# Side-chain swaps in an antibody Fv against a HIRAN domain-containing protein

The target was a HIRAN domain-containing protein from Lactobacillaceae.

Target sequence: MPKLSENDPLALMREPNNEFDEHAISVYTTGGLKLGYLPRSNNLILSRLMDEGNLLFGKTKTFHWDGKRLYLVVKVYMRA

Starting Fv, numbered sequentially along each chain: VH: QVQLVQSGAEVKKPGASVKVSCKASGYTFTDQAIHWVRQAPGQGLEWMGWINPDSGVTNFAQIFQGRVTLTRDTSISTAYMDLNRLKSDDTAVYYCARRLYDEDNLFTSGLDVWGAGTTVTVSS VL: DIQMTQSPSSLSASVGDRVTITCQASQDVNDYVNWYQQQPGKAPKLLIYDTSSLHTGVPSRFSGSGSGTDFTFTISSLQPEDIGTYYCQQTFPIPTFGGGTKLEIK

All structures and binding outcomes here were computed predictions, not laboratory measurements.

## Light-chain Thr91Trp + Phe92Tyr

The first candidate carried Thr91Trp + Phe92Tyr in CDR-L3, and it scored above the starting design. Thr91 had made a backbone hydrogen bond to target Thr30. Trp91 hydrogen-bonded to Thr30 and its backbone, while also packing against Thr30 and Gly31. Phe92 had rested on target Pro9 and Lys59, whereas Tyr92 lay along Asn7, Asp8 and Pro9 and bonded to the Asn7 backbone.

Tryptophan and tyrosine each combine a broad ring with a polar group, which plausibly suited these target loops and strand edges. Both swaps were kept, though neither could be credited alone.

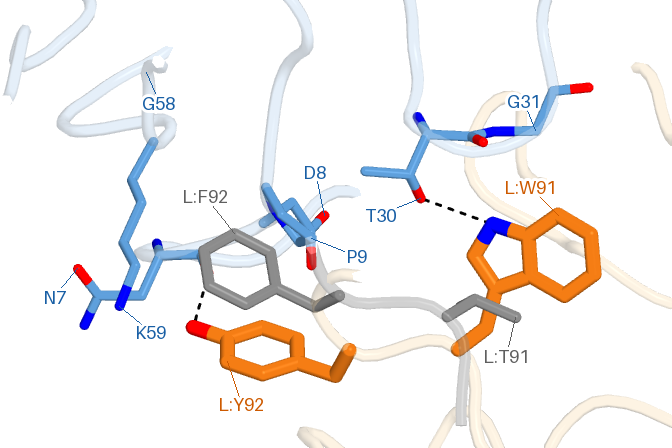
Light-chain Thr91Trp + Phe92Tyr near target Asn7, Asp8, Pro9, Thr30 and Gly31, with old side chains gray, new ones orange and target residues blue. Here and below, any dashes link polar atoms that lie close in one sampled model; the discussion ignores those that don't recur across predictions.

## Heavy-chain Asn52Asp + Ser55Arg

With Asn52Asp + Ser55Arg in CDR-H2, the next candidate scored above the best design so far. Asn52 had packed on target Tyr28 and bonded to the Gly32 backbone, while Ser55 supplied a hydrogen bond to Tyr28. Asp52 now both packed on Tyr28 and hydrogen-bonded to it, and Arg55 formed a salt bridge with target Glu15.

The pair thus preserved a polar link to the tyrosine and added a charge pairing, which apparently outweighed having Arg55 near the positive target Lys34. Both swaps were carried forward.

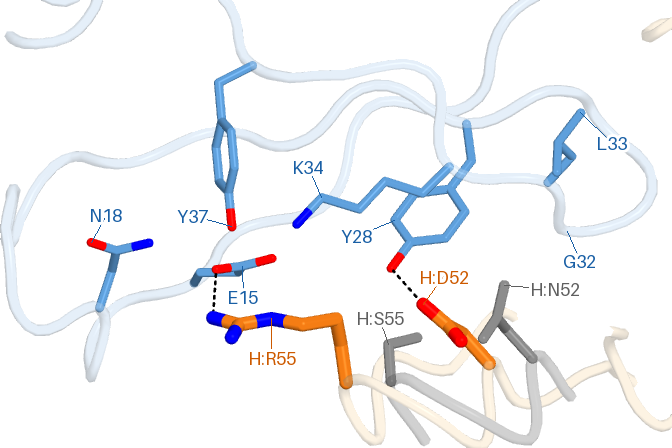
Heavy-chain Asn52Asp + Ser55Arg with target Glu15, Tyr28, Gly32 and Lys34.

## Heavy-chain Trp50Tyr + Asn59Met

Trp50Tyr + Asn59Met, also in CDR-H2, scored far below the best design so far. Trp50 had covered target Tyr28, Gly31 and Gly32 and bonded to the Thr30 backbone, and Asn59 had leaned on Met13. After the swaps, the binder could not be placed reliably, so there were no new contacts to interpret.

Glycines leave backbone exposed for a large flat ring to cover, and tyrosine may have been a poor substitute for the indole. Met59 could also have been responsible. Both swaps were discarded.

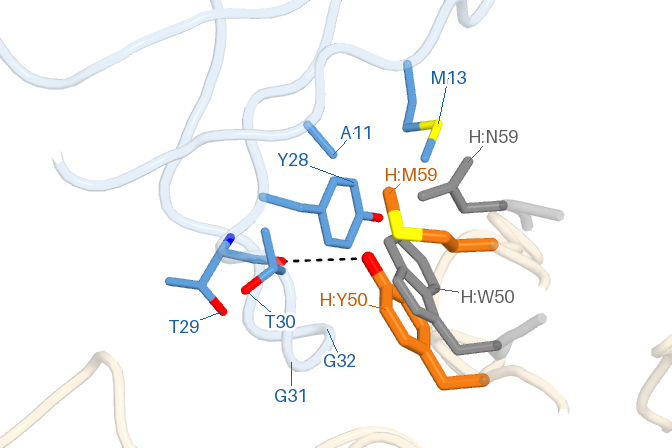
Heavy-chain Trp50Tyr + Asn59Met with target Met13, Tyr28, Thr30, Gly31 and Gly32.

## Heavy-chain Asp52Ile + light-chain Pro93Asn

This candidate combined heavy-chain Asp52Ile with Pro93Asn in CDR-L3 and scored about level with the best design so far. Ile52 gave up the hydrogen bond to target Tyr28 but packed on both Tyr28 and Gly32. Pro93 had rested on target Pro9, while Asn93 only grazed Thr30.

The binder shifted, gaining a salt bridge from heavy-chain Arg55 to target Glu19 and losing the backbone bond between heavy-chain Asp104 and target Lys3. Gains and losses may have cancelled, and neither swap was kept.

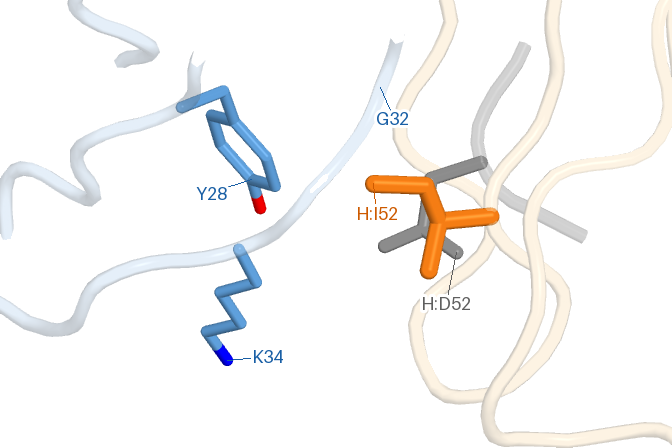
Heavy-chain Asp52Ile with target Tyr28, Gly32 and Lys34.

## Heavy-chain Asp52Ile + light-chain Pro93Asp

Pairing Asp52Ile with light-chain Pro93Asp also left the predicted binding essentially unchanged. Ile52 again traded its hydrogen bond for packing on target Tyr28 and Gly32, and Asp93 only brushed Pro9 and Thr30.

A branched hydrophobic side chain therefore seemed tolerable at heavy-chain position 52, although it was never tried alone. The best design so far retained Asp52 and Pro93.

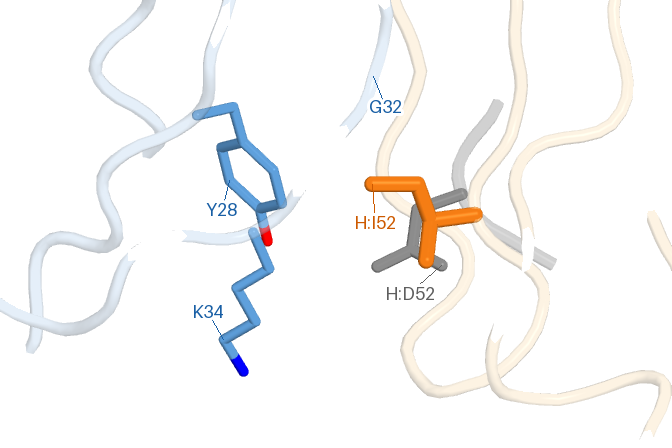
Heavy-chain Asp52Ile beside target Tyr28, Gly32 and Lys34.

## Light-chain Pro93Ser

On its own, Pro93Ser scored above the best design so far. Packing on target Pro9 gave way to a backbone hydrogen bond with Thr30. Heavy-chain Phe107 also gained contact with target Pro2 and Lys3, although some other CDR-H3 contacts disappeared.

Replacing proline frees the backbone, but asparagine and aspartate had done that without forming this bond. Serine's smaller size may have allowed a closer approach, though the accompanying Ile52 clouded that comparison. Ser93 was retained.

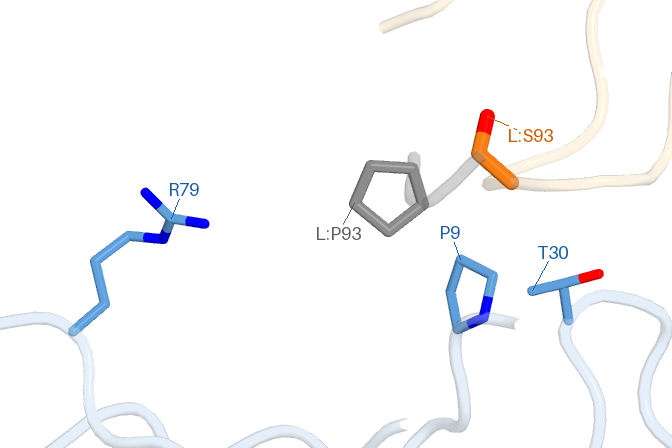
Light-chain Pro93Ser with target Pro9 and Thr30.

## Light-chain Tyr32Phe

Tyr32Phe in CDR-L1 produced a candidate that scored below the best design so far. Tyr32 had packed on target Lys3 and Asp8 and hydrogen-bonded to Asp8. Phe32 made only a glancing contact with Asp8, and nearby light-chain Asn30 lost its own bond to that residue.

Since the swap removed only a hydroxyl, that group probably helped organize the contacts around the target carboxylate. Tyr32 stayed.

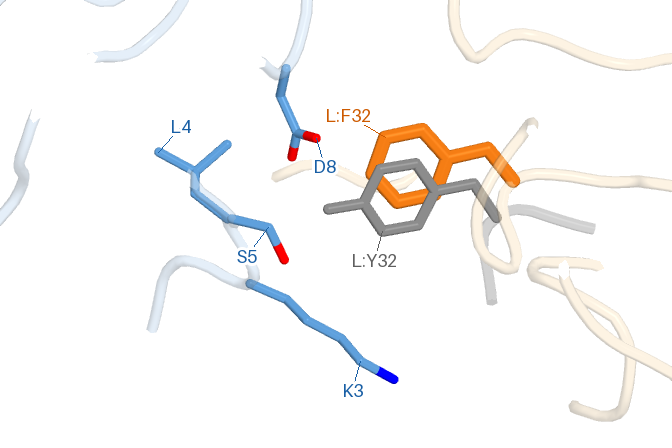
Light-chain Tyr32Phe with target Lys3, Ser5 and Asp8.

## Light-chain Asp31Thr

The neighboring swap, Asp31Thr, scored about the same as the best design so far. Asp31 had formed a salt bridge with target Lys3, whereas Thr31 had no persistent contact. Light-chain Asn30 switched its hydrogen bond from target Asp8 to Ser5.

Exposed salt bridges often contribute little because water competes for both charges, which may explain the tolerance. The swap was not adopted.

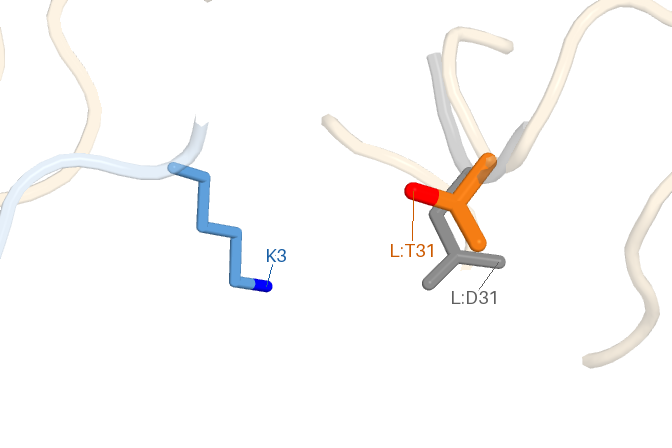
Light-chain Asp31Thr with target Lys3.

## Heavy-chain Thr58Ser + light-chain Ile94Leu

A candidate with Thr58Ser in CDR-H2 and Ile94Leu in CDR-L3 scored above the best design so far. Heavy-chain position 58 only skimmed target Met13, before and after. Ile94 had no stable contact, and Leu94 just reached target Thr30.

These faint contacts did not explain the gain. Heavy-chain Arg55 acquired a salt bridge with target Glu19, so an indirect adjustment of the loops was possible. Both swaps went forward.

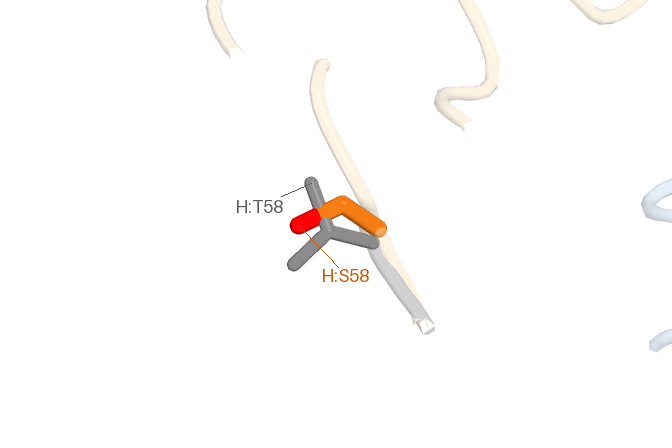
Heavy-chain Thr58Ser, with no target residue close enough to be drawn.

## Light-chain Asn30Arg

Asn30Arg in CDR-L1 scored neither clearly above nor below the best design so far. The hydrogen bond from Asn30 to target Asp8 became a salt bridge, and Arg30 also packed on Ser5 and bonded to the Glu6 backbone.

The richer contacts brought no predicted benefit, perhaps because immobilizing and partly dehydrating a long charged side chain has a cost. Asn30 remained.

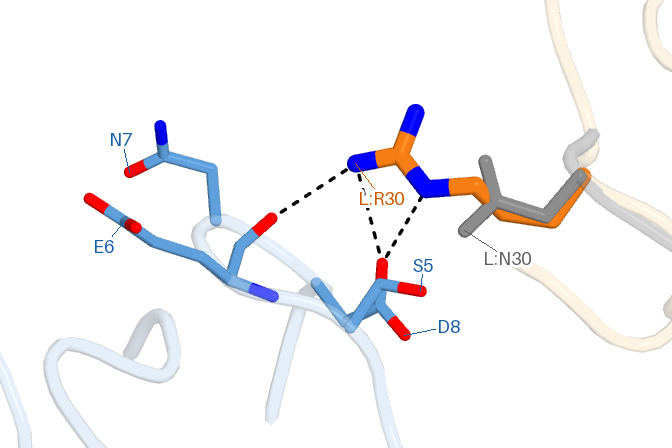
Light-chain Asn30Arg with target Ser5, Glu6, Asn7 and Asp8.

## Heavy-chain Asp52Pro + Ser109Asn

With Asp52Pro in CDR-H2 and Ser109Asn in CDR-H3, the candidate scored far below the best design so far. Pro52 still packed on target Tyr28 but could not hydrogen-bond to it. Ser109 had lightly touched target Thr29 and Gly31, and Asn109 packed on Gly31. Heavy-chain Val57 lost its hold on target Met13 and Tyr28, while heavy-chain Asp54 paired with Lys34.

Isoleucine had also lacked the Tyr28 bond without such a drop, so distortion of CDR-H2 by proline seemed a likelier cause. Crowding by Asn109 could not be excluded, and both swaps were dropped.

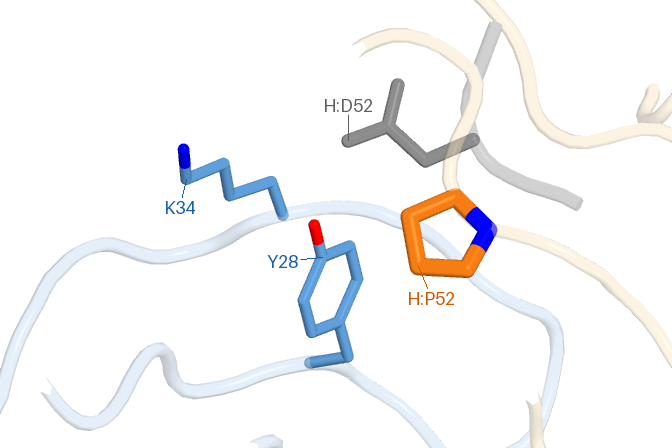
Heavy-chain Asp52Pro with target Tyr28 and Lys34.

## Heavy-chain Leu106Val

Shortening a CDR-H3 side chain by Leu106Val gave a candidate on a par with the best design so far. Leu106 had packed on target Trp65, while Val106 merely brushed Leu33. Light-chain Asp50 gained contact with target Lys3.

The Trp65 contact therefore appeared dispensable. With no advantage from valine, the swap was set aside.

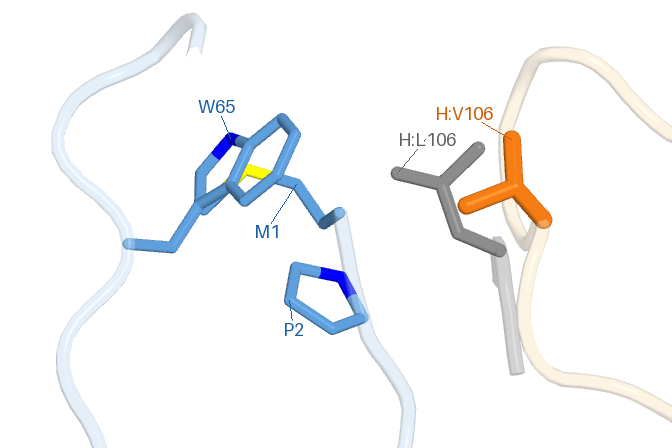
Heavy-chain Leu106Val with target Met1, Pro2 and Trp65.

## Heavy-chain Asn59Thr + light-chain Tyr92Phe

Asn59Thr in CDR-H2 together with Tyr92Phe in CDR-L3 scored roughly even with the best design so far. Thr59 made less contact with target Met13 than Asn59 had. Phe92 lost the hydrogen bond to the target Asn7 backbone, but kept its packing on Asp8 and Pro9 and made a backbone bond to Thr30.

At light-chain position 92, the ring seemed to matter more than the hydroxyl, in contrast to position 32. Neither swap was taken up.

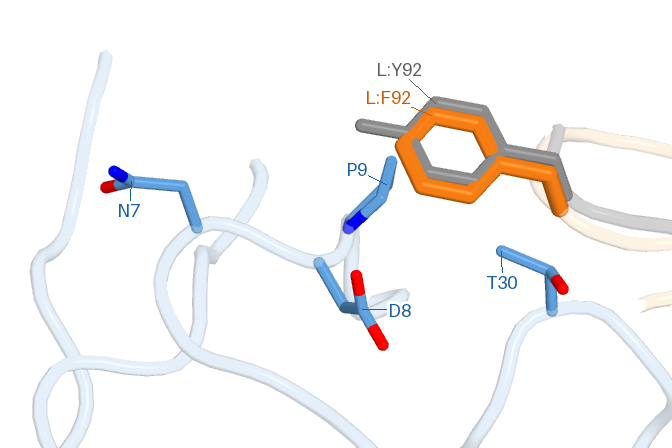
Light-chain Tyr92Phe with target Asn7, Asp8, Pro9 and Thr30.

## Heavy-chain Asn105Gly + Leu106Pro

The CDR-H3 pair Asn105Gly + Leu106Pro scored above the best design so far. Asn105 had only grazed target Pro2, and Gly105 made no lasting contact. Pro106 left Trp65 and lightly touched target Met1 and Lys3. The larger change was at heavy-chain Phe107, which left target Leu4, Leu35 and Leu70, packed on Met1 and formed a backbone-to-backbone hydrogen bond with it.

Glycine permits unusual backbone angles and proline restricts them, so together they may have shaped a turn that fitted the target's N-terminus. Both swaps were kept.

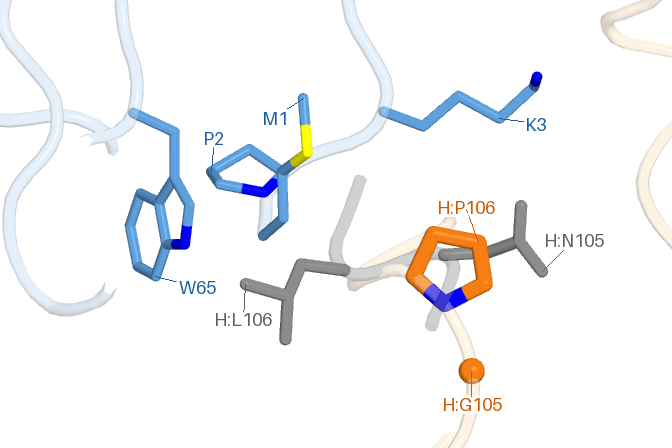
Heavy-chain Asn105Gly + Leu106Pro with target Met1, Pro2, Lys3 and Trp65.

## Heavy-chain Asp52Asn

Restoring the starting residue by Asp52Asn gave a candidate that scored far below the best design so far. Asn52 packed on target Tyr28 but bonded to the Gly32 backbone instead of the tyrosine. Heavy-chain Arg55 and Val57 lost their packing on target Glu15, heavy-chain Asp54 paired with Lys34, and heavy-chain Phe107 lost its backbone bond to Met1.

This single swap showed that Asp52 mattered in this background. Given the earlier tolerance of isoleucine, the cause was probably more than a lost charge or hydrogen bond. Asparagine, like proline, may have rearranged CDR-H2. Asp52 was retained.

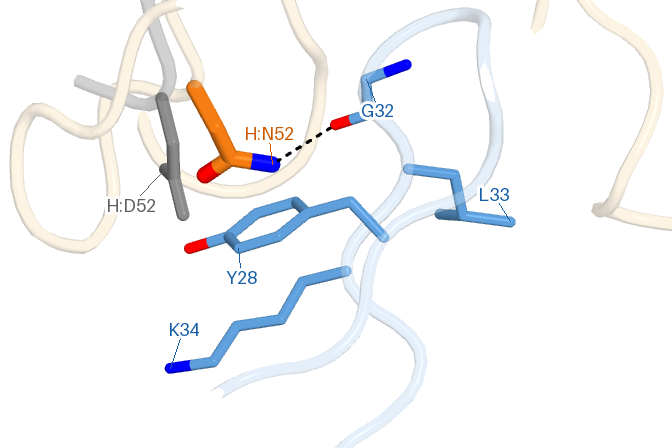
Heavy-chain Asp52Asn with target Tyr28, Gly32, Leu33 and Lys34.

## The final design

The best design overall carried heavy-chain Asn52Asp + Ser55Arg + Thr58Ser + Asn105Gly + Leu106Pro and light-chain Thr91Trp + Phe92Tyr + Pro93Ser + Ile94Leu. It scored far above the starting design, with a confidently predicted interface.

Final sequence: VH: QVQLVQSGAEVKKPGASVKVSCKASGYTFTDQAIHWVRQAPGQGLEWMGWIDPDRGVSNFAQIFQGRVTLTRDTSISTAYMDLNRLKSDDTAVYYCARRLYDEDGPFTSGLDVWGAGTTVTVSS VL: DIQMTQSPSSLSASVGDRVTITCQASQDVNDYVNWYQQQPGKAPKLLIYDTSSLHTGVPSRFSGSGSGTDFTFTISSLQPEDIGTYYCQQWYSLPTFGGGTKLEIK

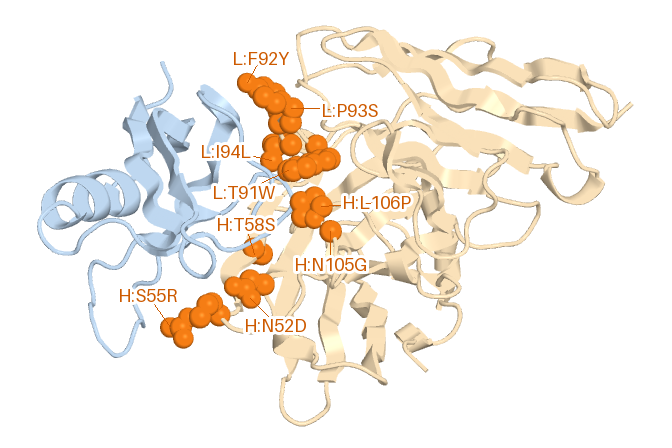
The whole final complex, with the target pale blue, the binder pale orange and side chains that differ from the start as orange spheres.

## What the predictions favored

The interface centered on the target segment from Tyr28 to Leu33. The predictions favored keeping the large ring of heavy-chain Trp50 over Tyr28, Gly31 and Gly32, with heavy-chain His35 bonding to the Gly31 backbone. They favored heavy-chain Asp52 beside Tyr28 and, as its partner, Arg55 reaching target Glu15 and Glu19. In the light chain, aromatic residues at 91 and 92 and a small serine at 93 brought the backbone into hydrogen bonds with target Thr30.

At the target's N-terminal end, the predictions favored the hydroxyl of light-chain Tyr32 near Ser5 and Asp8, and a heavy-chain Gly105–Pro106 pair that placed Phe107 along Met1 to Lys3. Charge at light-chain positions 30 and 31 made little difference.

The changes to avoid were light-chain Tyr32Phe, heavy-chain Asp52Asn, and the heavy-chain pairs Trp50Tyr + Asn59Met and Asp52Pro + Ser109Asn.